# Reshaping a minibinder for a bacteriophage minor capsid protein

The binder covers a helix and a neighbouring loop on a minor capsid protein from an unclassified Caudoviricetes bacteriophage. This surface mixes hydrophobic side chains with charges of both signs. Every structure and binding effect described here is computed rather than measured.

Target sequence: MLASSSEKADLDRLMLIWSNRFPGIPENVDLIKYEYFAAKTVGMALSSVQGAVITKKYICGGYQAKYSFEIHYQIAPPGKSDDTRLKAVEVLNKFADWAQMQRPDIGEGRRALRVETSAFASYLGATSDQYEDYMVPLKLIYEVNI

Starting minibinder, 70 residues: QMSRARIERQLHGAEIMIDLLEKMLAEAERAKDGGKGKKKGRRKRRRRRAELAEIKAYRKYLKKQRKKQQ

In silico complex, binder last:
């Protein structure tokens, strides 16, 4: 069962703001953006296609839910060196480590329980101009009170 | 020519980015009240203000496109 579209919109906004507190954002990236970039761009983005799913309902009307999101890091064509590939993976894994120690502020009436990851950062694919996209999947486990 | 659904997705993304940039600029303004900011900090704030202005202009364009499809 999906949470409301307004709840998803709130979480998109608040989790983007929260993700930009990550101290390991590379200088050449500057900030994590919402969704993907145009081709031929180096940068990081937060994406949440699946949105928020209610996982447990409480007797008094509150619920526990899961907000699934991904952090992407797109790099310029790496040429012959693996250094930029390794750095992209390292940054994303550091994000996941940092995120799992956090309790994001997700607004009134919601409480973050934990952030989890199901996988290490991995290569997702290349763009039409040979820019490479790397990704780490995460989920926020949270509660909503009545 | 954009579809209605694409216009709404792009408006959602623009609103999220505007909120982020405004918050970052507000935090940076509070940080510089205590004295001299670094050159890097001043240049970063200028860049973020320019990006904010560009996204706000794009949001205005998108709202105009949405209205045309009414």
């Amino acid at each position: 069962m999906l949470a409301s579209s307004s709840e998803k919109a709130d979480l998109d906004r608040l989790m983007l703001i929260w993700s930009n507190r990550f101290p390991g954002i590379p200088e050449n990236v500057d900030l994590i953006k919402y969704e993907y970039f145009a081709a031929k761009t180096v940068g990081m983005a937060l994406s949440s296609v699946q949105g928020a799913v209610i996982t447990k309902k409480y007797i008094c009307g509150g619920y526990q839910a899961k907000y699934s999101f991904e952090i992407h890091y797109q790099i310029a064509p790496p040429g012959k060196s693996d250094d930029t590939r390794l750095k992209a993976v390292e940054v994303l894994n550091k994000f996941a480590d940092w995120a799992q120690m956090q309790r994001p502020d997700i607004g009134e009436g919601r409480r973050a329980l934990r952030v989890e990851t199901s996988a290490f950062a991995s290569y997702l694919g290349a763009t039409s101009d040979q820019y490479e996209d790397y990704m780490v999947p995460l989920k926020l486990i949270y509660e909503v009170n009545i | 020519q954009m579809s209605r659904a694409r216009i709404e997705r792009q408006l959602h993304g623009a609103e999220i980015m505007i909120d982020l940039l405004e918050k970052m600029l507000a935090e940076a303004e509070r940080a510089k009240d205590g004295g001299k900011g670094k050159k890097k900090g001043r240049r970063k704030r200028r860049r973020r203000r320019a990006e904010l202005a560009e996204i706000k202009a794009y949001r205005k364009y998108l709202k105009k496109q949405r209205k045309k499809q009414q």

The binder's first helix lies against the target's helical residues A9, D12, R13, L16, I17 and N20 and reaches its loop residues L31, K33 and Y34. The binder's second helix forms salt bridges with target D30 and K33. Each step starts from the best design so far.

## Step 1: M17V

Binder M17, which rests against target K33, becomes valine. With M17V in place, predicted binding is weaker than for the starting design. No reliable bound arrangement emerges. Valine is shorter and less suited to helices, so it may lose both reach and local stability. Methionine stays.

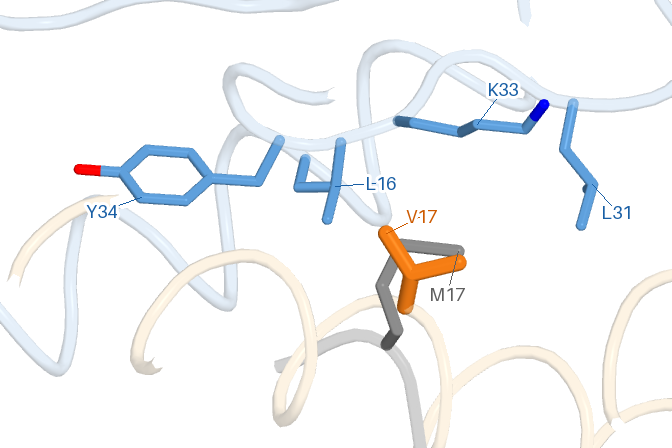
M17V beside target L16, L31, K33 and Y34, with the old side chain gray, the new one orange and target residues blue. Here and below, any dashes link polar atoms that lie close in one sampled model; the text follows the consensus of the predictions, so the two can differ.

## Step 2: I16R and D19E

Binder I16 nestles among target D12, R13, L16 and Y34, while binder D19 forms a salt bridge with R13. Swap in I16R and D19E and the design ends up a weaker predicted binder. Its placement is uncertain. Arginine may be repelled by target R13, although either replacement could be responsible. Neither is kept.

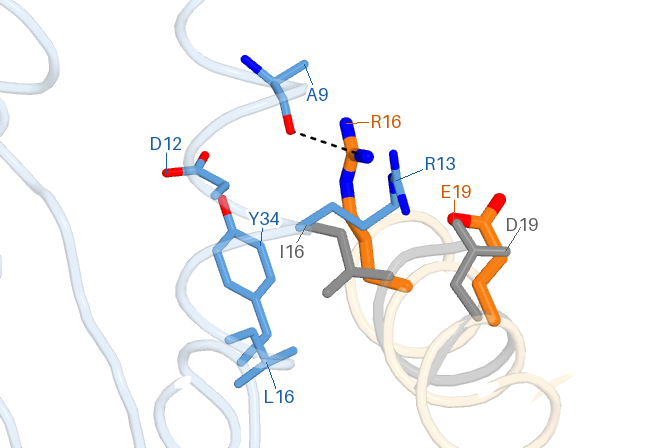
I16R and D19E near target D12, R13, L16 and Y34.

## Step 3: L20E

Binder L20 lies against target L16, I17 and N20. With L20E, the modelled association seems to deteriorate. The new contacts cannot be trusted, but burying a carboxylate against this largely hydrophobic patch probably strips away water without compensation. Leucine stays.

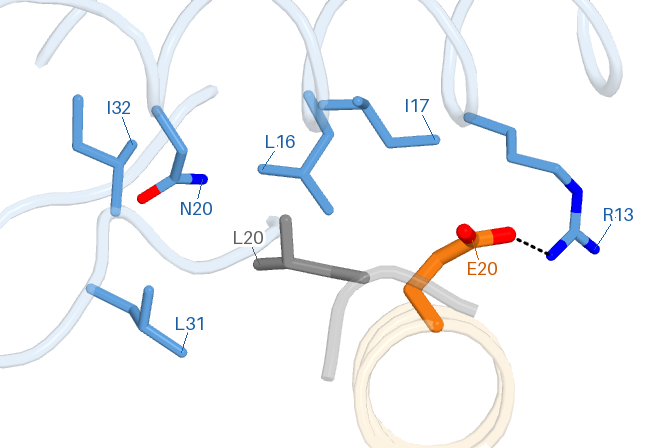
L20E with target L16, I17, N20 and their neighbours.

## Step 4: R47W and E51D

Binder R47 and E51 form salt bridges with target D30 and K33, respectively. The computed outcome of R47W and E51D is a loss of engagement. The complex is poorly defined. Tryptophan removes a charge and aspartate shortens the reach of another, and either might matter. Both are dropped.

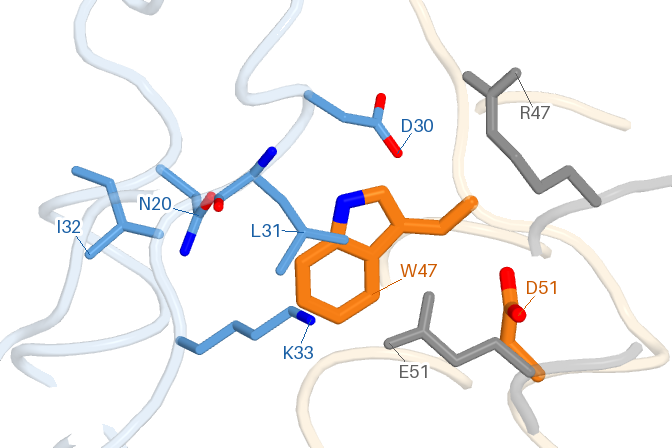
R47W and E51D, overlaid on the earlier pose, near target D30, L31 and K33.

## Step 5: I16L

Binder I16, touching target D12, R13, L16 and Y34, becomes its isomer leucine. With I16L in place, predicted binding is far stronger than for the starting design, making this the best design so far.

The leucine touches target D12, R13 and Y34. Elsewhere, binder H12 gains packing against target D12, and binder A14 and Y58 meet target F37, while binder R47 loses its bridge to target D30. Leucine branches farther from the backbone and favors helices, so it may let the whole binder seat better.

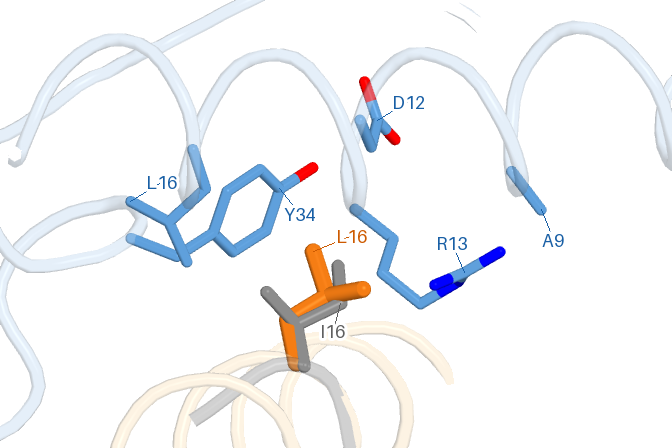
I16L among target D12, R13, L16 and Y34.

## Step 6: A14E and E51M

Binder A14 touches target F37, and binder E51 pairs with target K33. Swap in A14E and E51M and the design is predicted to bind far more weakly. It finds no dependable position on the target. Glutamate may crowd the aromatic ring, and methionine cannot form a salt bridge, but these effects are not separated. Neither replacement is kept.

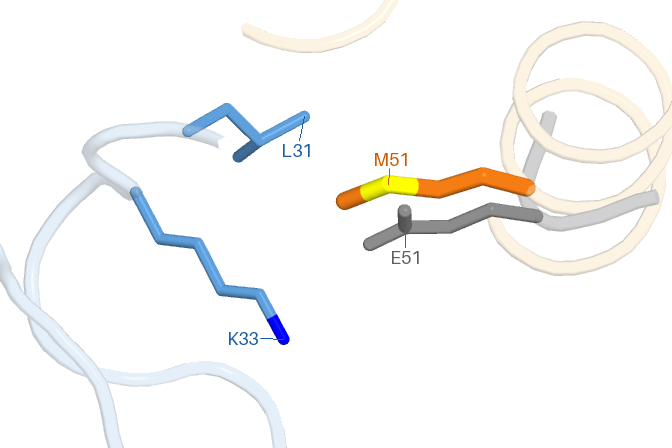
E51M, overlaid on the earlier pose, beside target L31 and K33.

## Step 7: R9N and I55P

Binder R9 has no lasting target contact, whereas binder I55 leans on target F37. With R9N and I55P, the modelled association seems to deteriorate sharply. The bound geometry is unresolved. Proline is the likelier cause because it interrupts helical hydrogen bonding, though it is not tested alone. Both are dropped.

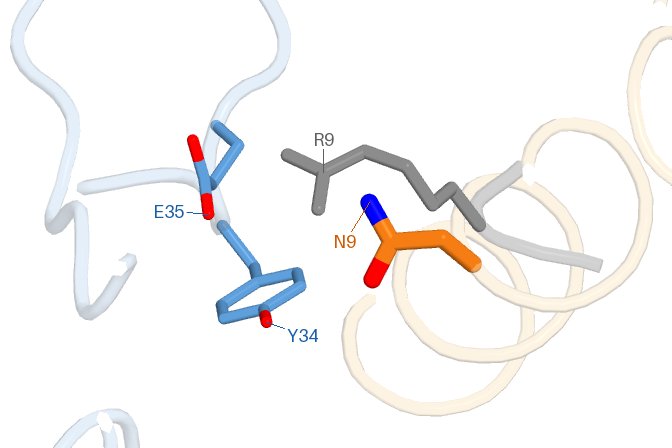
R9N with target Y34 and E35.

## Step 8: R9E and R48H

Binder R9 makes no consistent contact, and binder R48 forms a salt bridge with target D30. The computed outcome of R9E and R48H is improved engagement, and both join I16L in the best design so far.

Binder H48 rests against target D30 and hydrogen bonds to it, while binder R47 regains its bridge there. Binder E9 still has no regular partner. One arginine and a compact histidine may suit that aspartate better than two arginines, but the binder's reduced positive charge could also contribute.

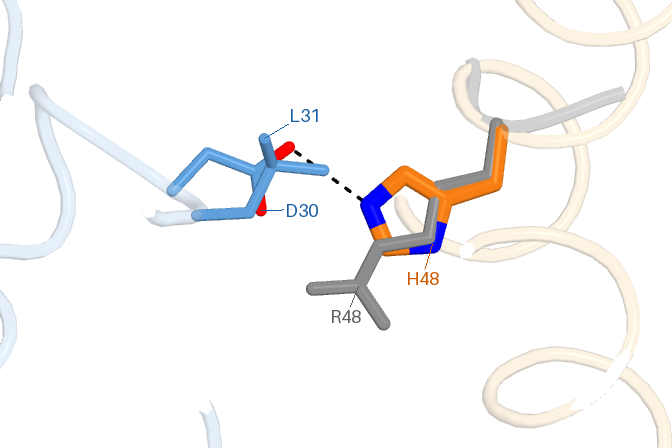
R48H beside target D30 and L31.

## Step 9: L16N and L20I

Binder L16 touches target D12, R13 and Y34, and binder L20 touches target L16, I17 and N20. With L16N and L20I in place, predicted binding is far weaker than for the best design so far. No trustworthy complex results. Asparagine brings polarity to a packing position and isoleucine moves the branch point, so either may spoil the fit. Both leucines stay.

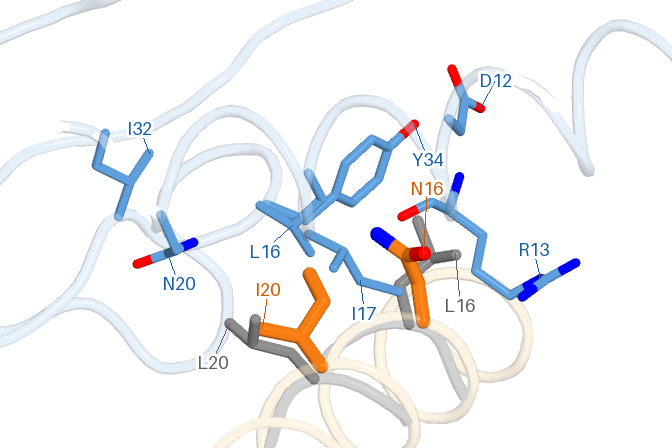
L16N and L20I, overlaid on the earlier pose, near target D12, R13, L16, I17, N20 and Y34.

## Step 10: H12Y and K23Y

Binder H12 touches target A9, D12 and Y34 and hydrogen bonds to D12. Binder K23 lies on target I17, near the like charge of target R13. Swap in H12Y and K23Y and the design ends up a stronger predicted binder, so both are carried forward.

Binder Y12 keeps the hydrogen bond and the packing with target D12 and Y34. Binder Y23 still touches target I17 and adds a hydrogen bond to target R21. Trading repulsion for a hydrogen bond plausibly helps, although the gain belongs to the pair.

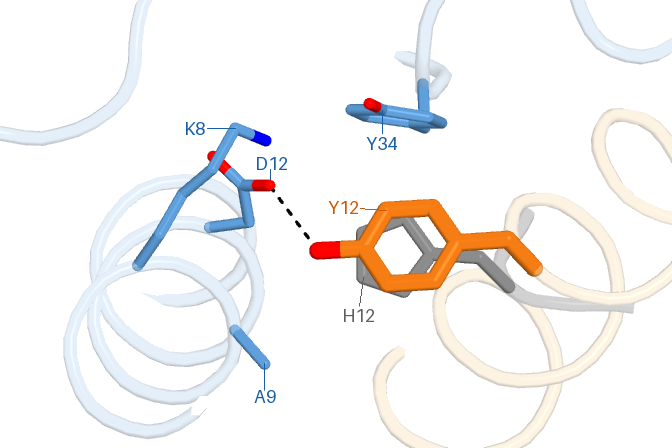
H12Y among target K8, A9, D12 and Y34.

## Step 11: I55F

Binder I55 sits against target F37. With I55F, the modelled association seems to hold. The new ring finds no lasting contact and binder M17 loses its touch on F37, but binder E51 gains a bridge to target K33. These shifts may offset one another. Isoleucine stays.

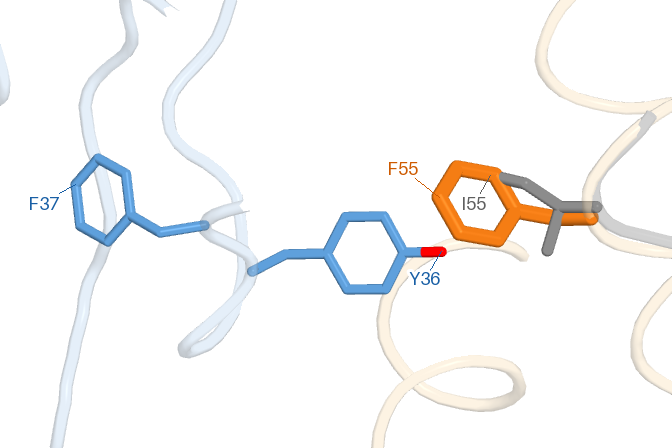
I55F with target Y36 and F37.

## Step 12: Q10Y and M24E

Binder Q10 only grazes target F37, and binder M24 rests on target L31. Q10Y and M24E bring essentially no change in computed engagement. Binder Y10 has no regular partner. Binder E24 still touches L31 and forms a salt bridge with target R21, which loses its hydrogen bond to binder Y23, perhaps an even trade. Binder E51 also pairs with target K33. Neither replacement is kept.

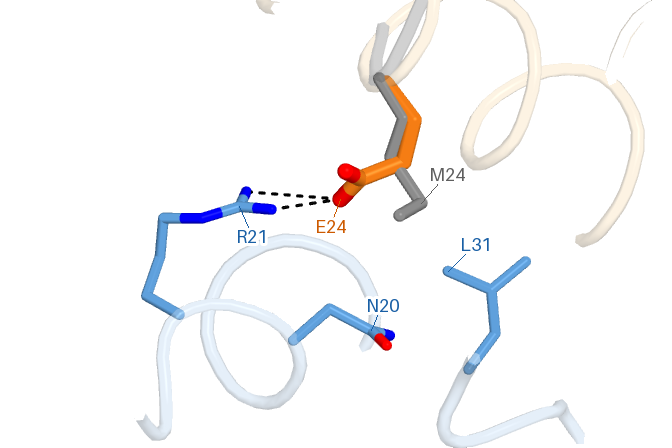
M24E beside target N20, R21 and L31.

## Step 13: M24E and I55F

Binder M24 and I55 contact target L31 and F37, respectively. With M24E and I55F in place, predicted binding is about the same as for the best design so far. The earlier exchanges recur: target R21 switches from binder Y23 to E24, target K33 gains binder E51, and target F37 loses binder positions 17 and 55. Gains and losses apparently balance again, and neither replacement is adopted.

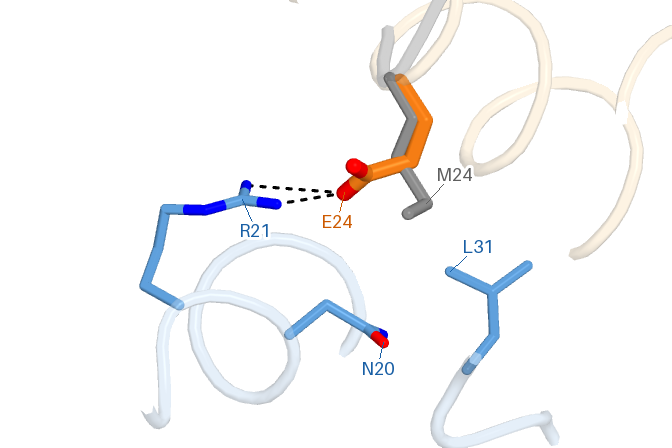
M24E with target N20, R21 and L31.

## Step 14: L20Q and Y58I

Binder L20 covers target L16, I17 and N20, while binder Y58 meets target F37. Swap in L20Q and Y58I and the design ends up a far weaker predicted binder.

Binder Q20 keeps those neighbours and hydrogen bonds to the backbone of target I17, binder I58 only brushes F37, and binder E51 pairs with target K33. The added polar contacts may not repay the cost of burying an amide, though lost packing at position 58 could contribute. Both are dropped.

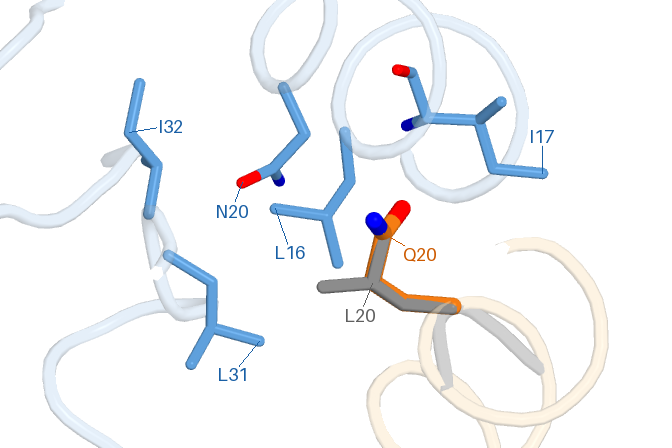
L20Q among target L16, I17, N20, L31 and I32.

## Step 15: K44R

Binder K44 scarcely reaches target D30. With K44R, the modelled association appears unchanged. Arginine forms a salt bridge with D30 and a hydrogen bond to its backbone, and binder E51 no longer sits near that like charge. These favorable contacts do not explain the flat result, unless competition from water cancels their value. Lysine stays.

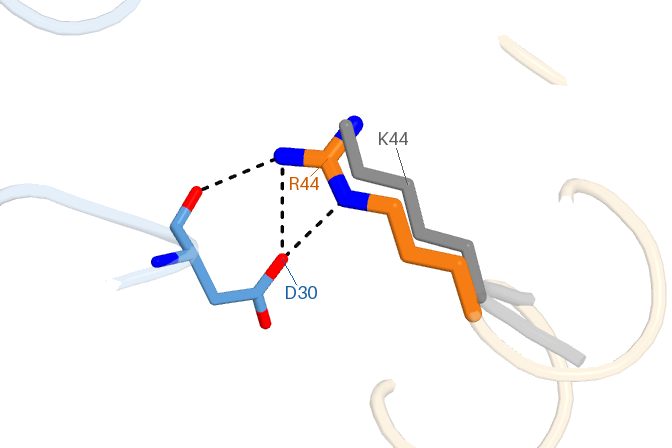
K44R beside target D30.

## Step 16: Q10L and R47K

Binder Q10 skims target F37, and binder R47 pairs with target D30. The computed outcome of Q10L and R47K is no real change in engagement. Lysine preserves the bridge, leucine finds no lasting contact, and binder M17 slips off F37. Either positive side chain seems adequate at position 47. Neither replacement is kept.

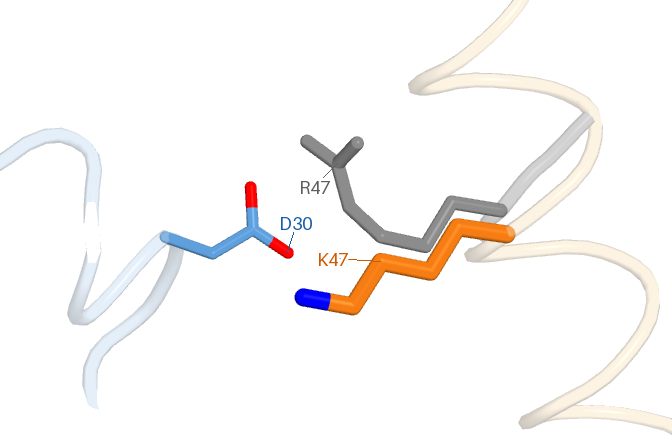
R47K beside target D30.

## Step 17: Q10Y and D33A

Binder Q10 lies at the fringe of target F37, while binder D33 sits in a loop without a regular target partner. With Q10Y and D33A in place, predicted binding roughly matches the best design so far. Neither new residue engages the target consistently, which probably explains the indifference. Both are set aside.

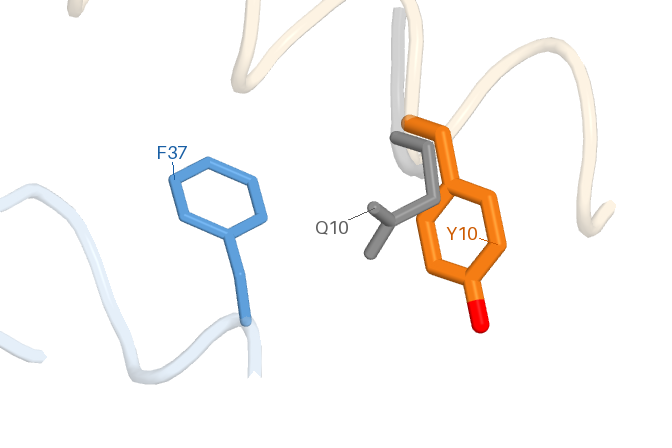
Q10Y with target F37.

## Step 18: Y58F

Binder Y58 leans on target F37. Swap in Y58F and the design is expected to bind much like the best design so far. Binder F58 and M17 both lack steady contact with F37, while binder E51 gains its bridge to target K33. The tyrosine hydroxyl appears dispensable, or its loss is compensated. Tyrosine stays.

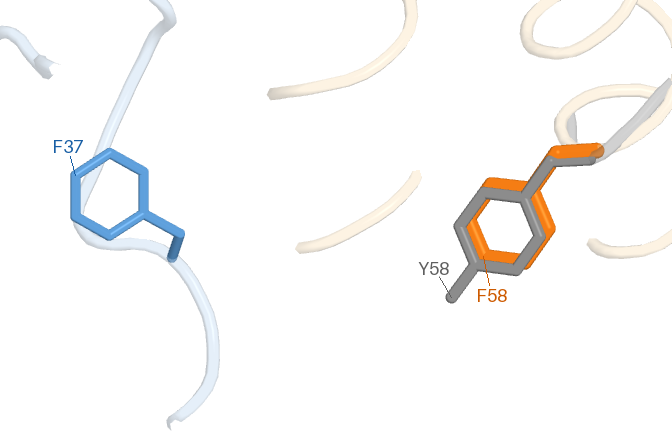
Y58F with target F37.

## Step 19: M24E and R47Q

Binder M24 touches target L31, and binder R47 forms a salt bridge with target D30. With M24E and R47Q, the modelled association seems to hold. Binder E24 keeps L31 and pairs with target R21, against which binder Y23 now packs instead of hydrogen bonding. Binder Q47 hardly reaches D30, while binder E51 pairs with target K33. The new bridges may make up for the lost one. Neither replacement is kept.

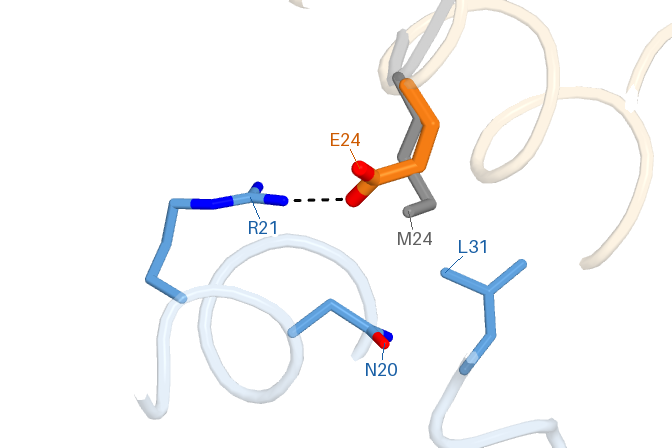
M24E near target N20, R21 and L31.

## The final design

The best design overall carries R9E, H12Y, I16L, K23Y and R48H. It is predicted to bind far better than the starting design, with a confidently modelled interface.

Final sequence: QMSRARIEEQLYGAELMIDLLEYMLAEAERAKDGGKGKKKGRRKRRRHRAELAEIKAYRKYLKKQRKKQQ

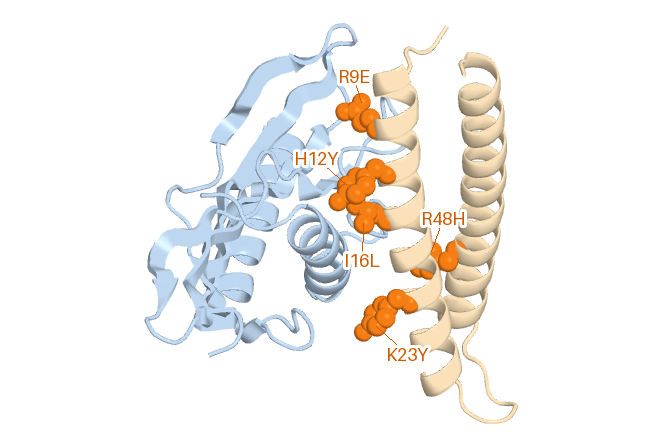
The final complex, with the target pale blue, the binder pale orange and side chains that differ from the start as orange spheres.

## What this target wants from a binder

The predictions favor a hydrophobic centre on the binder's first helix: leucine at 16 against target D12, R13 and Y34, methionine at 17 against target K33, Y34 and F37, and leucine at 20 against target L16, I17 and N20. Shape matters here, since the isomeric I16L alone gives a large predicted gain.

Around this centre, they favor side chains that both pack and hydrogen bond. Binder Y12 and Y23 serve target D12 and R21, and binder H48 serves target D30, although each arrives in a paired replacement. Binder A14, I55 and Y58 surround target F37, with phenylalanine tolerated at 55 and 58. Binder positions 10, 24, 33, 44 and 47 accept some variation, and extra salt bridges bring no clear predicted benefit.

The predictions argue against negative charge at binder position 20 and valine at 17. With less certainty, because the evidence comes from pairs, they also discourage polar side chains at 16 and 20, glutamate at 14 and proline within the second helix.